Client: My target is a MafI family immunity protein from Actinomycetes: MTVDREALQASWNQTYGHLDAARAHLMSLPDIDLSPTLEFLEHNELGLAFDSLVDLGDDLDLPLAYWHHLDQAAREMRLYTDARHKPHLTAADLCCRHLAAASEKE

My starting minibinder is: DDDLQFLAYEFLERVDRAARNVEYITDEDEFERIAQEVFEEFLEEHEEELDAEIVKEFVVKARRRLDRMYRFLVSRHRRRRRRRRRRRRRR

Predicted structure:
């Protein structure tokens, strides 16, 4: 099956939009370094941008909307993989846990 | 006519996923080994689609992305280690 260029570009735009919306939640917070996230987004390194936003949010109290956008990006990029023996929690696993926790509060 | 943009995306995403599954990557040699294994598998799977000139372009662009990825993974590891210590102290 030939890759549909328009569908791929639309997928990238969708992912970018979600990641940028999540990033916007962090813009008003003090002492948050968004430089790596912005660099990844600039170079269309969307998986790394996702990872950086999960990492930044891990010890912050962010609303459901933040984690929902990250979840949507992860789904679009197909970052949720079948469980295998993993020595460590992946960024997507952590995102899923934060989403569930945020959903219970709201 | 070929879907080279998709192939480049797929290769880089495979390396990204492989590296993320080893969250303790603080050894550049191990990261390079992972990247090399993915690259060799990718070339075998796409042997008919990748000619020598295309592979050359791939290597240059992939090198730059791999360097950014490695630096980020090391930094992330250090931040996560510090957070685990803080959480233990607060509990």
């Amino acid at each position: 099956m030939t890759v549909d260029r328009e569908a791929l570009q639309a997928s990238w735009n969708q992912t970018y939009g979600h990641l940028d919306a999540a990033r916007a939640h962090l813009m008003s917070l003090p002492d948050i370094d968004l430089s790596p996230t912005l660099e990844f987004l600039e170079h269309n390194e969307l998986g790394l941008a996702f990872d950086s936003l999960v990492d930044l949010g891990d010890d912050l109290d962010l609303p459901l909307a933040y984690w929902h956008h990250l979840d949507q990006a992860a789904r679009e990029m197909r970052l949720y993989t079948d469980a295998r023996h993993k020595p460590h929690l992946t960024a997507a696993d952590l995102c899923c846990r934060h989403l569930a926790a945020a959903s219970e509060k709201e | 006519d070929d879907d080279l943009q998709f192939l480049a995306y797929e290769f880089l995403e495979r390396v990204d996923r492989a590296a993320r599954n080893v969250e303790y990557i603080t050894d550049e040699d191990e990261f390079e080994r992972i990247a090399q294994e993915v690259f060799e598998e990718f070339l075998e799977e796409h042997e008919e689609e990748l000619d020598a000139e295309i592979v050359k372009e791939f290597v240059v662009k992939a090198r730059r992305r791999l360097d950014r990825m490695y630096r980020f993974l090391v930094s992330r590891h250090r931040r996560r280690r510090r957070r685990r210590r803080r959480r233990r102290r607060r509990r």

What does the site look like?

Consultant: It is largely helical and acidic. The binder's arginine-rich helix 3 runs past target E45, D51, D55, D58 and D59 and covers a hydrophobic patch at target F40 and L48. Helix 1 meets target L8 and W12. Every structure and binding effect here comes from computational prediction, with nothing measured. Each step is compared with the baseline, the best design up to that point.

Client: Rank R65E, R68Q and R87N together against the start: which binds more strongly?

Consultant: The start is predicted to, and remains the baseline. On binder helix 3, R65 lies against target E45, while R68 and R87 form salt bridges with target E45 and D58, respectively. The variant has no reliable placement. Removing positive charges and adding a negative one probably suits this acidic surface poorly.

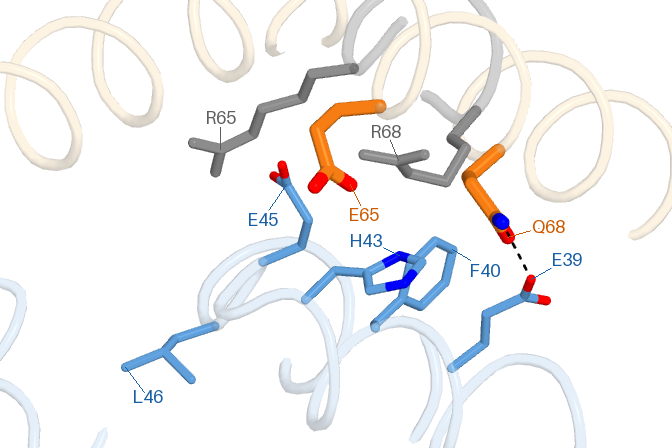
R68Q and R65E, with old side chains gray and new ones orange, beside target E39, H43 and E45 in blue. Each close-up shows one of several predicted models, with close polar atoms joined by dashes; the description keeps to bonds found in a majority of the models.

Client: Before I order N21H, F72H and R83H, do they hurt binding?

Consultant: Yes, predicted binding suffers. Binder loop residue N21 only grazes target P87, but F72 rests on target F40, L48, D51 and S52, and R83 pairs with target D55 and D59. The variant cannot be placed confidently. Histidine is more polar than phenylalanine and mostly uncharged, so either helix 3 substitution could be responsible.

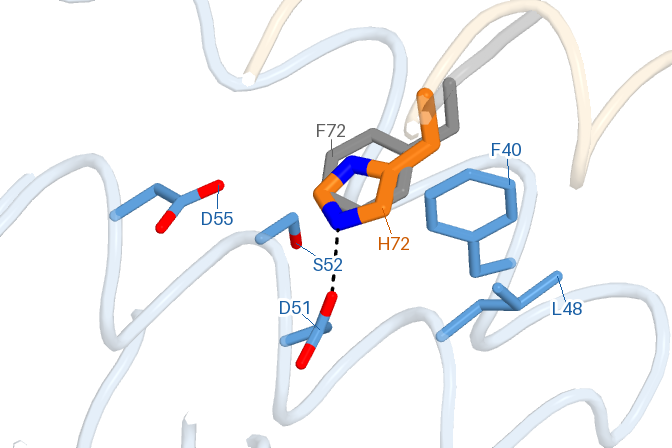
F72H among target F40, L48, D51 and S52.

Client: Would Q5E, F6Y and R20L be worth keeping?

Consultant: Not especially; predicted binding barely changes, so the baseline stands. On binder helix 1, E5 newly brushes target W12, and Y6 keeps the contact with target L8. L20 meets target P87, giving up arginine's hydrogen bond to the target G47 backbone and salt bridge to D51. The binder also shifts and loses other polar contacts, so the even result is not readily explained.

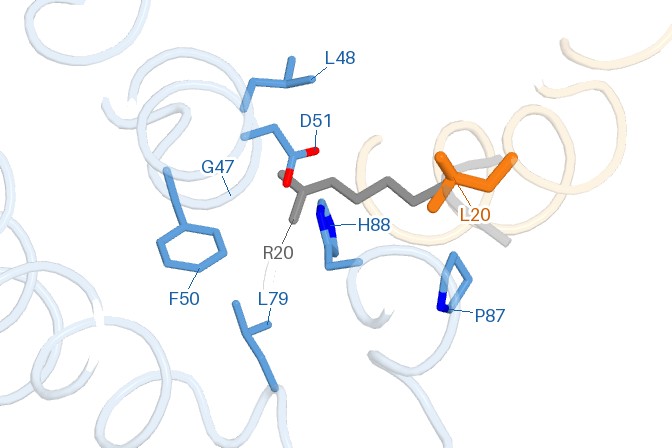
R20L near target G47, D51 and P87.

Client: Do F6R, R68K and F72V impair binding?

Consultant: Yes, modelled binding is impaired. In the baseline, binder F6 touches target L8, R68 reaches target E39, H43 and E45, and F72 covers the hydrophobic patch. No dependable pose emerges afterward. A charge beside leucine, lysine's shorter reach and valine's smaller surface are all plausible costs.

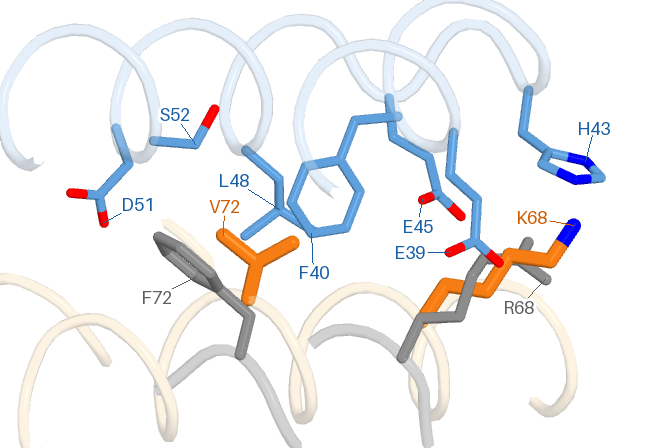
F72V and R68K overlaid on the earlier pose, with target E39, F40, E45 and L48.

Client: Tell me whether R68H with M69E affects binding.

Consultant: It seems to: computed binding weakens. These helix 3 neighbors start with R68 paired to target E45 and M69 against target L48. The variant's position is uncertain, but it plausibly suffers from losing a positive charge and putting a carboxylate beside leucine.

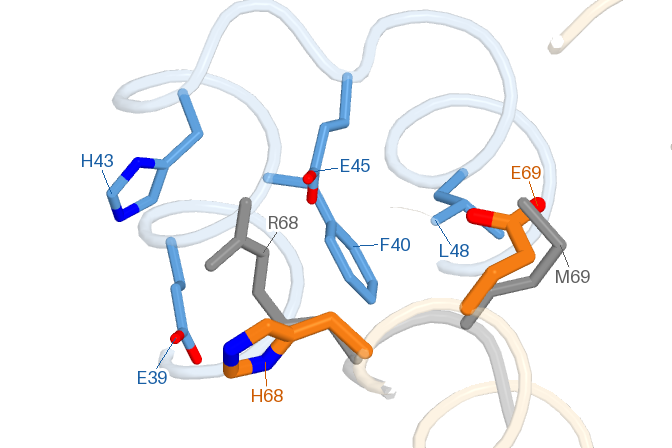
R68H and M69E overlaid on the earlier pose, with target E39, E45 and L48.

Client: Could E23D with R83K boost binding?

Consultant: No, the pair is expected to reduce it. Binder loop residue E23 leans on target H88, while R83 bridges to target D55 and D59 and hydrogen bonds to the D55 backbone. Both substitutions preserve charge, yet the variant finds no convincing pose, suggesting that reach or hydrogen bonding geometry matters.

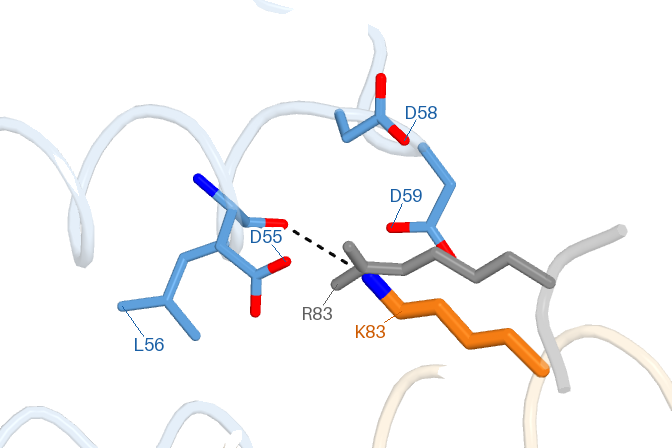
R83K beside target D55, D58 and D59.

Client: Which binds more strongly, the baseline or a variant with F6Y, E13V and E23S?

Consultant: The baseline, by prediction. There, binder F6 contacts target L8 and E23 contacts target H88, while E13 on helix 1 has no consistent partner. The variant's contacts cannot be trusted. F6Y appeared in the earlier neutral combination, which casts some suspicion on the other two without isolating either.

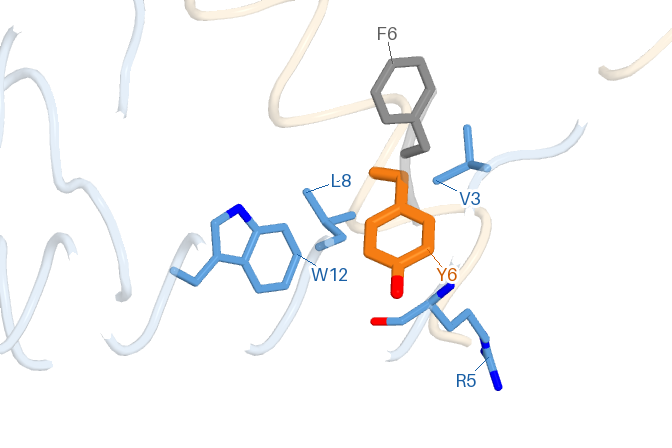
F6Y overlaid on the earlier pose, with target R5, L8 and W12.

Client: Before Q5V, R68Q and M69Y go on my order sheet, do they hurt binding?

Consultant: Yes, binding is predicted to suffer. Binder Q5 has no stable contact to lose, whereas R68 pairs with target E45 and M69 touches target L48. Without a credible variant pose, I can only infer that glutamine's missing charge or tyrosine's rigid bulk fits poorly.

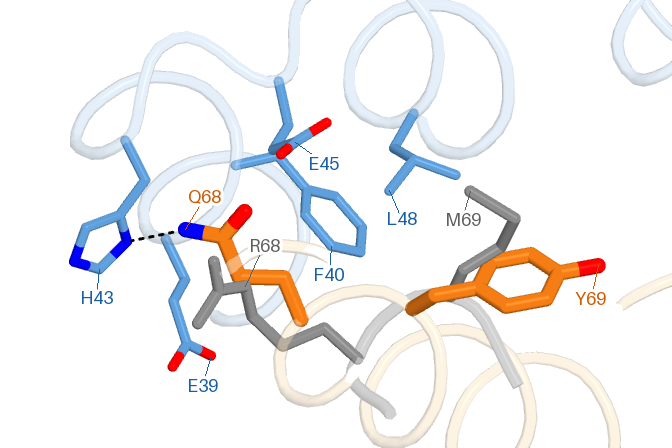
R68Q and M69Y near target E39, H43, E45 and L48.

Client: If I adopt R83K and R86K, are they worth keeping?

Consultant: No, predicted binding declines, so the start is still the baseline. Both helix 3 arginines form salt bridges with target D59, and R83 also engages target D55. The lysine variant has no clear placement. Arginine's broad guanidinium group may hold these carboxylates in ways a single amino group cannot.

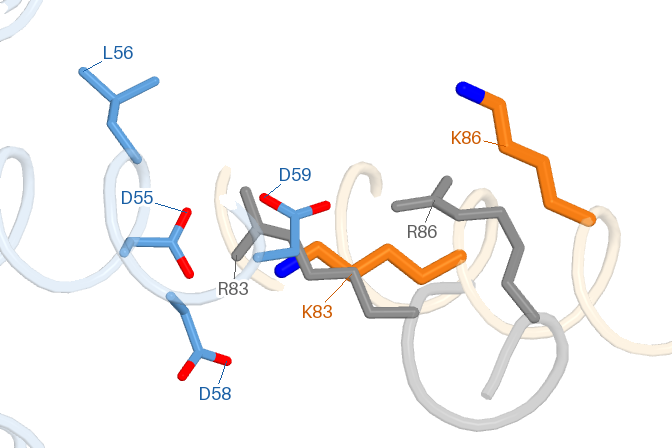
R83K and R86K beside target D55, D58 and D59.

Client: Does F72M alone impair binding?

Consultant: No, it improves predicted binding and becomes the baseline. Where binder F72 spans target F40, L48, D51 and S52, methionine keeps only F40. Elsewhere, binder E13 and R65 gain hydrogen bonds to target W12 and H43, respectively, though binder M69 leaves target L48. A flexible hydrophobic side chain may let the helices settle differently; the local contacts alone do not explain the gain.

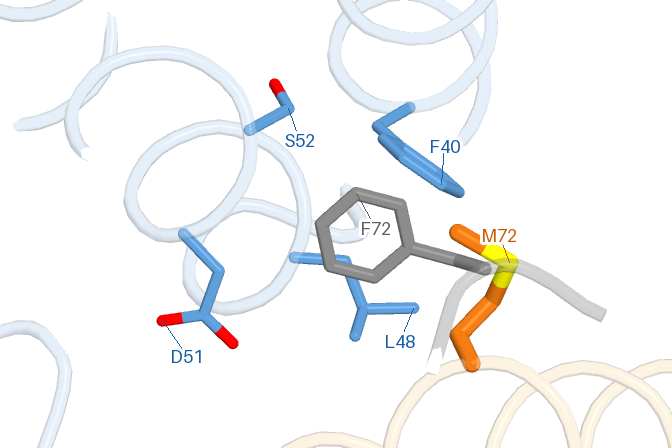
F72M among target F40, L48, D51 and S52.

Client: Tell me whether R83K by itself affects binding.

Consultant: It seems to: computed binding weakens sharply, so arginine stays. In this baseline, binder R83 pairs with target D55 and D58 and hydrogen bonds to the D55 backbone. With lysine, no reliable pose remains. This step isolates the substitution, indicating that positive charge alone is insufficient here.

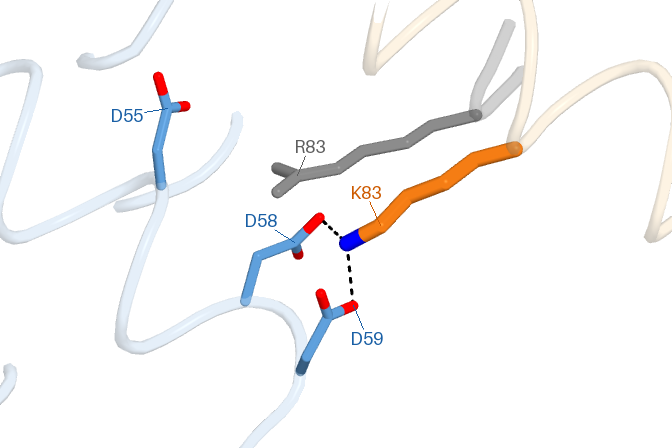
R83K with target D55, D58 and D59.

Client: Could Y9S, E10A and M72F boost binding?

Consultant: Yes, they are predicted to, and all enter the baseline. On helix 1, binder Y9 touches target W12, H43 and N44, and E10 touches target L8 and W12; serine and alanine each retain just W12. The restored F72 regains target L48, D51 and S52, and binder R17 picks up target L79. Smaller side chains may seat helix 1 more comfortably. Since methionine was favored earlier, I cannot credit the return to phenylalanine by itself.

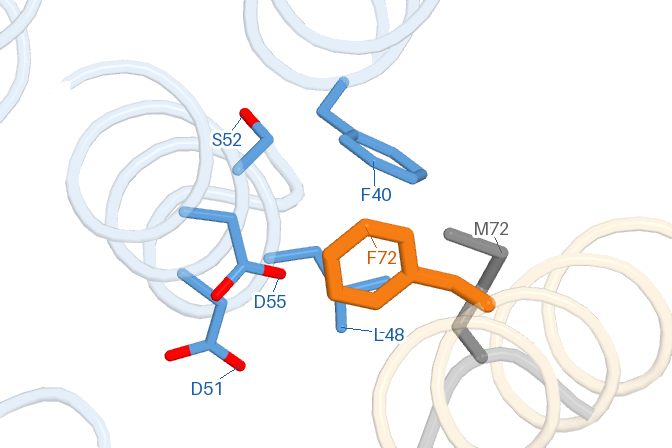
M72F among target F40, L48, D51 and S52.

Client: Rank F6E against the baseline: which is stronger?

Consultant: The baseline, by a wide predicted margin. Binder F6 on helix 1 nestles among target R5, L8 and W12, and the glutamate variant cannot be positioned with confidence. Although glutamate could in principle pair with that arginine, this spot apparently needs nonpolar surface more.

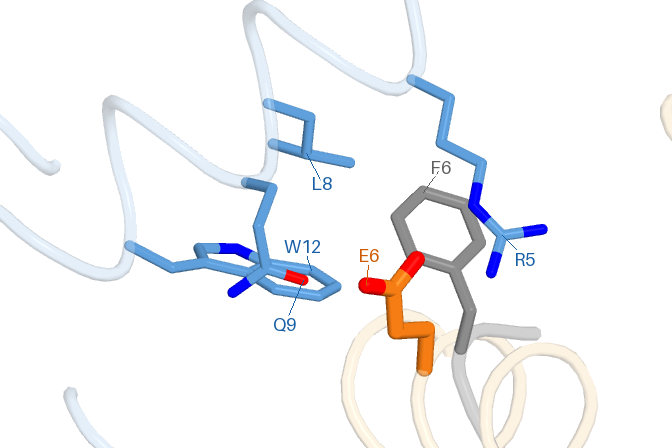
F6E overlaid on the earlier pose, with target R5, L8 and W12.

Client: Before I order H46N with R80M, does the pair hurt binding?

Consultant: No, it actually helps in the prediction, and both carry forward. On binder helix 2, N46 meets target M1, where histidine had no lasting contact. On helix 3, M80 trades arginine's salt bridge with target D55 for glancing contacts with D55, L89 and L94. Binder R76 switches its salt bridge from target D51 to D55, and binder L73 reaches target L48. Less crowding of arginines around D55 may help, but neither substitution is isolated.

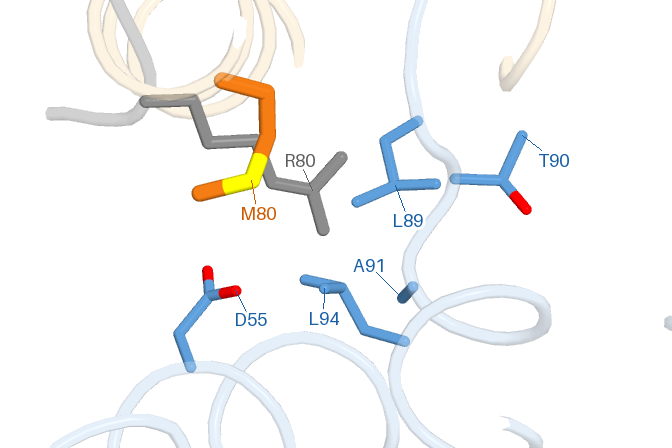
R80M near target D55, L89 and L94.

Client: Would R14Q, E23G and E45D in the binder be worth adopting?

Consultant: No, predicted binding declines steeply. Glycine removes the binder loop's contact with target P87, and D45 on helix 2 loses a faint touch on target M1. Binder position 14 has no steady partner either way. Binder R17 and L73 also lose target L79 and L48, respectively. Glycine may loosen the loop, though the direct contacts hardly explain so large a drop.

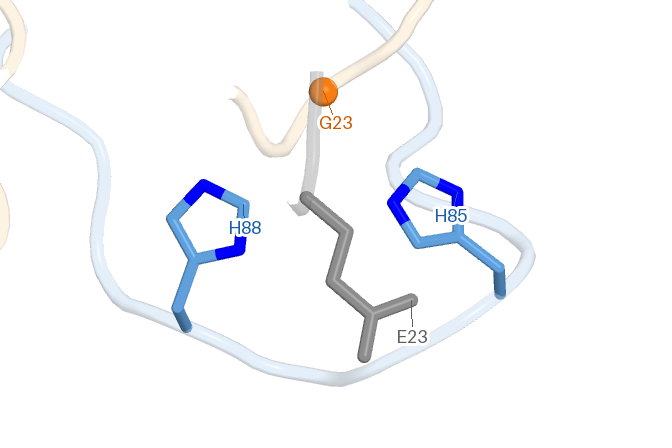
E23G with the old binder overlaid on the new pose, near target H85 and H88.

Client: Do F6M and L12Q impair binding?

Consultant: Yes, modelled binding is severely impaired. On binder helix 1, M6 keeps target R5 and W12 but exchanges L8 for Q9, while Q12 presses against target E45, which leucine only skimmed. Binder R65 loses its salt bridge to that glutamate, and binder L73 leaves target L48. Either the missing ring or the new polar neighbor could be responsible.

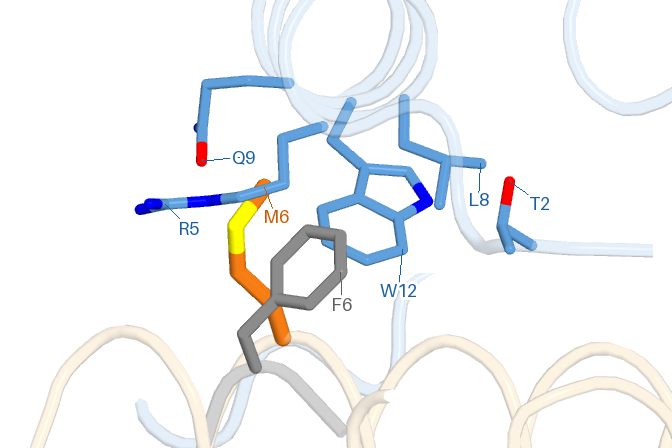
F6M among target R5, L8, Q9 and W12.

Client: Which design comes out best overall?

Consultant: The one carrying Y9S, E10A, H46N and R80M, with F72 restored. It is predicted to bind far better than the start, with a confidently modelled interface: DDDLQFLASAFLERVDRAARNVEYITDEDEFERIAQEVFEEFLEENEEELDAEIVKEFVVKARRRLDRMYRFLVSRHRRMRRRRRRRRRRR

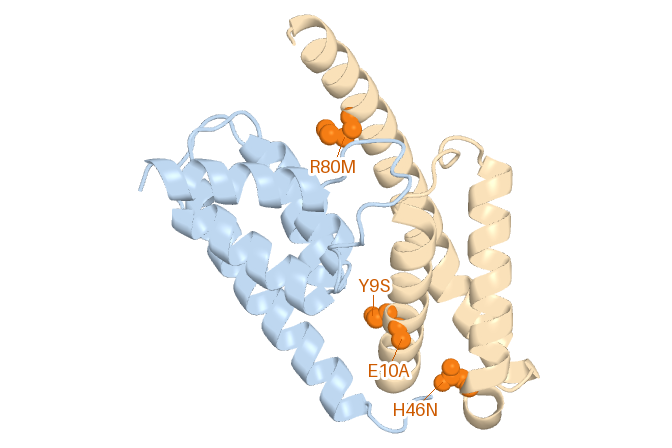
The whole final complex, with the target pale blue, the binder pale orange and side chains that differ from the start as orange spheres.

Client: So what does this target want from a binder?

Consultant: The predictions favor hydrophobic anchors flanked by arginines. On helix 1, that means an aromatic ring at binder position 6 against target L8 and W12, with small residues at 9 and 10 favored as part of a combination. On helix 3, binder M69, F72 and L73 cover the patch at target F40 and L48. Methionine also serves at 72, while histidine and valine appear only in losing combinations.

For the acidic surface, the clearest preference is arginine at binder 83, facing target D58 and D59. Binder R65 and R68 pair with target E45 and E39, and binder R76 and R79 with target D55, though their individual worth is not isolated. Some arginines can go, as R80M shows alongside H46N.

The predictions argue most directly against glutamate at 6 and lysine at 83. With less certainty, because those substitutions come in groups, they also discourage replacing binder R68, M69 or the loop's E23.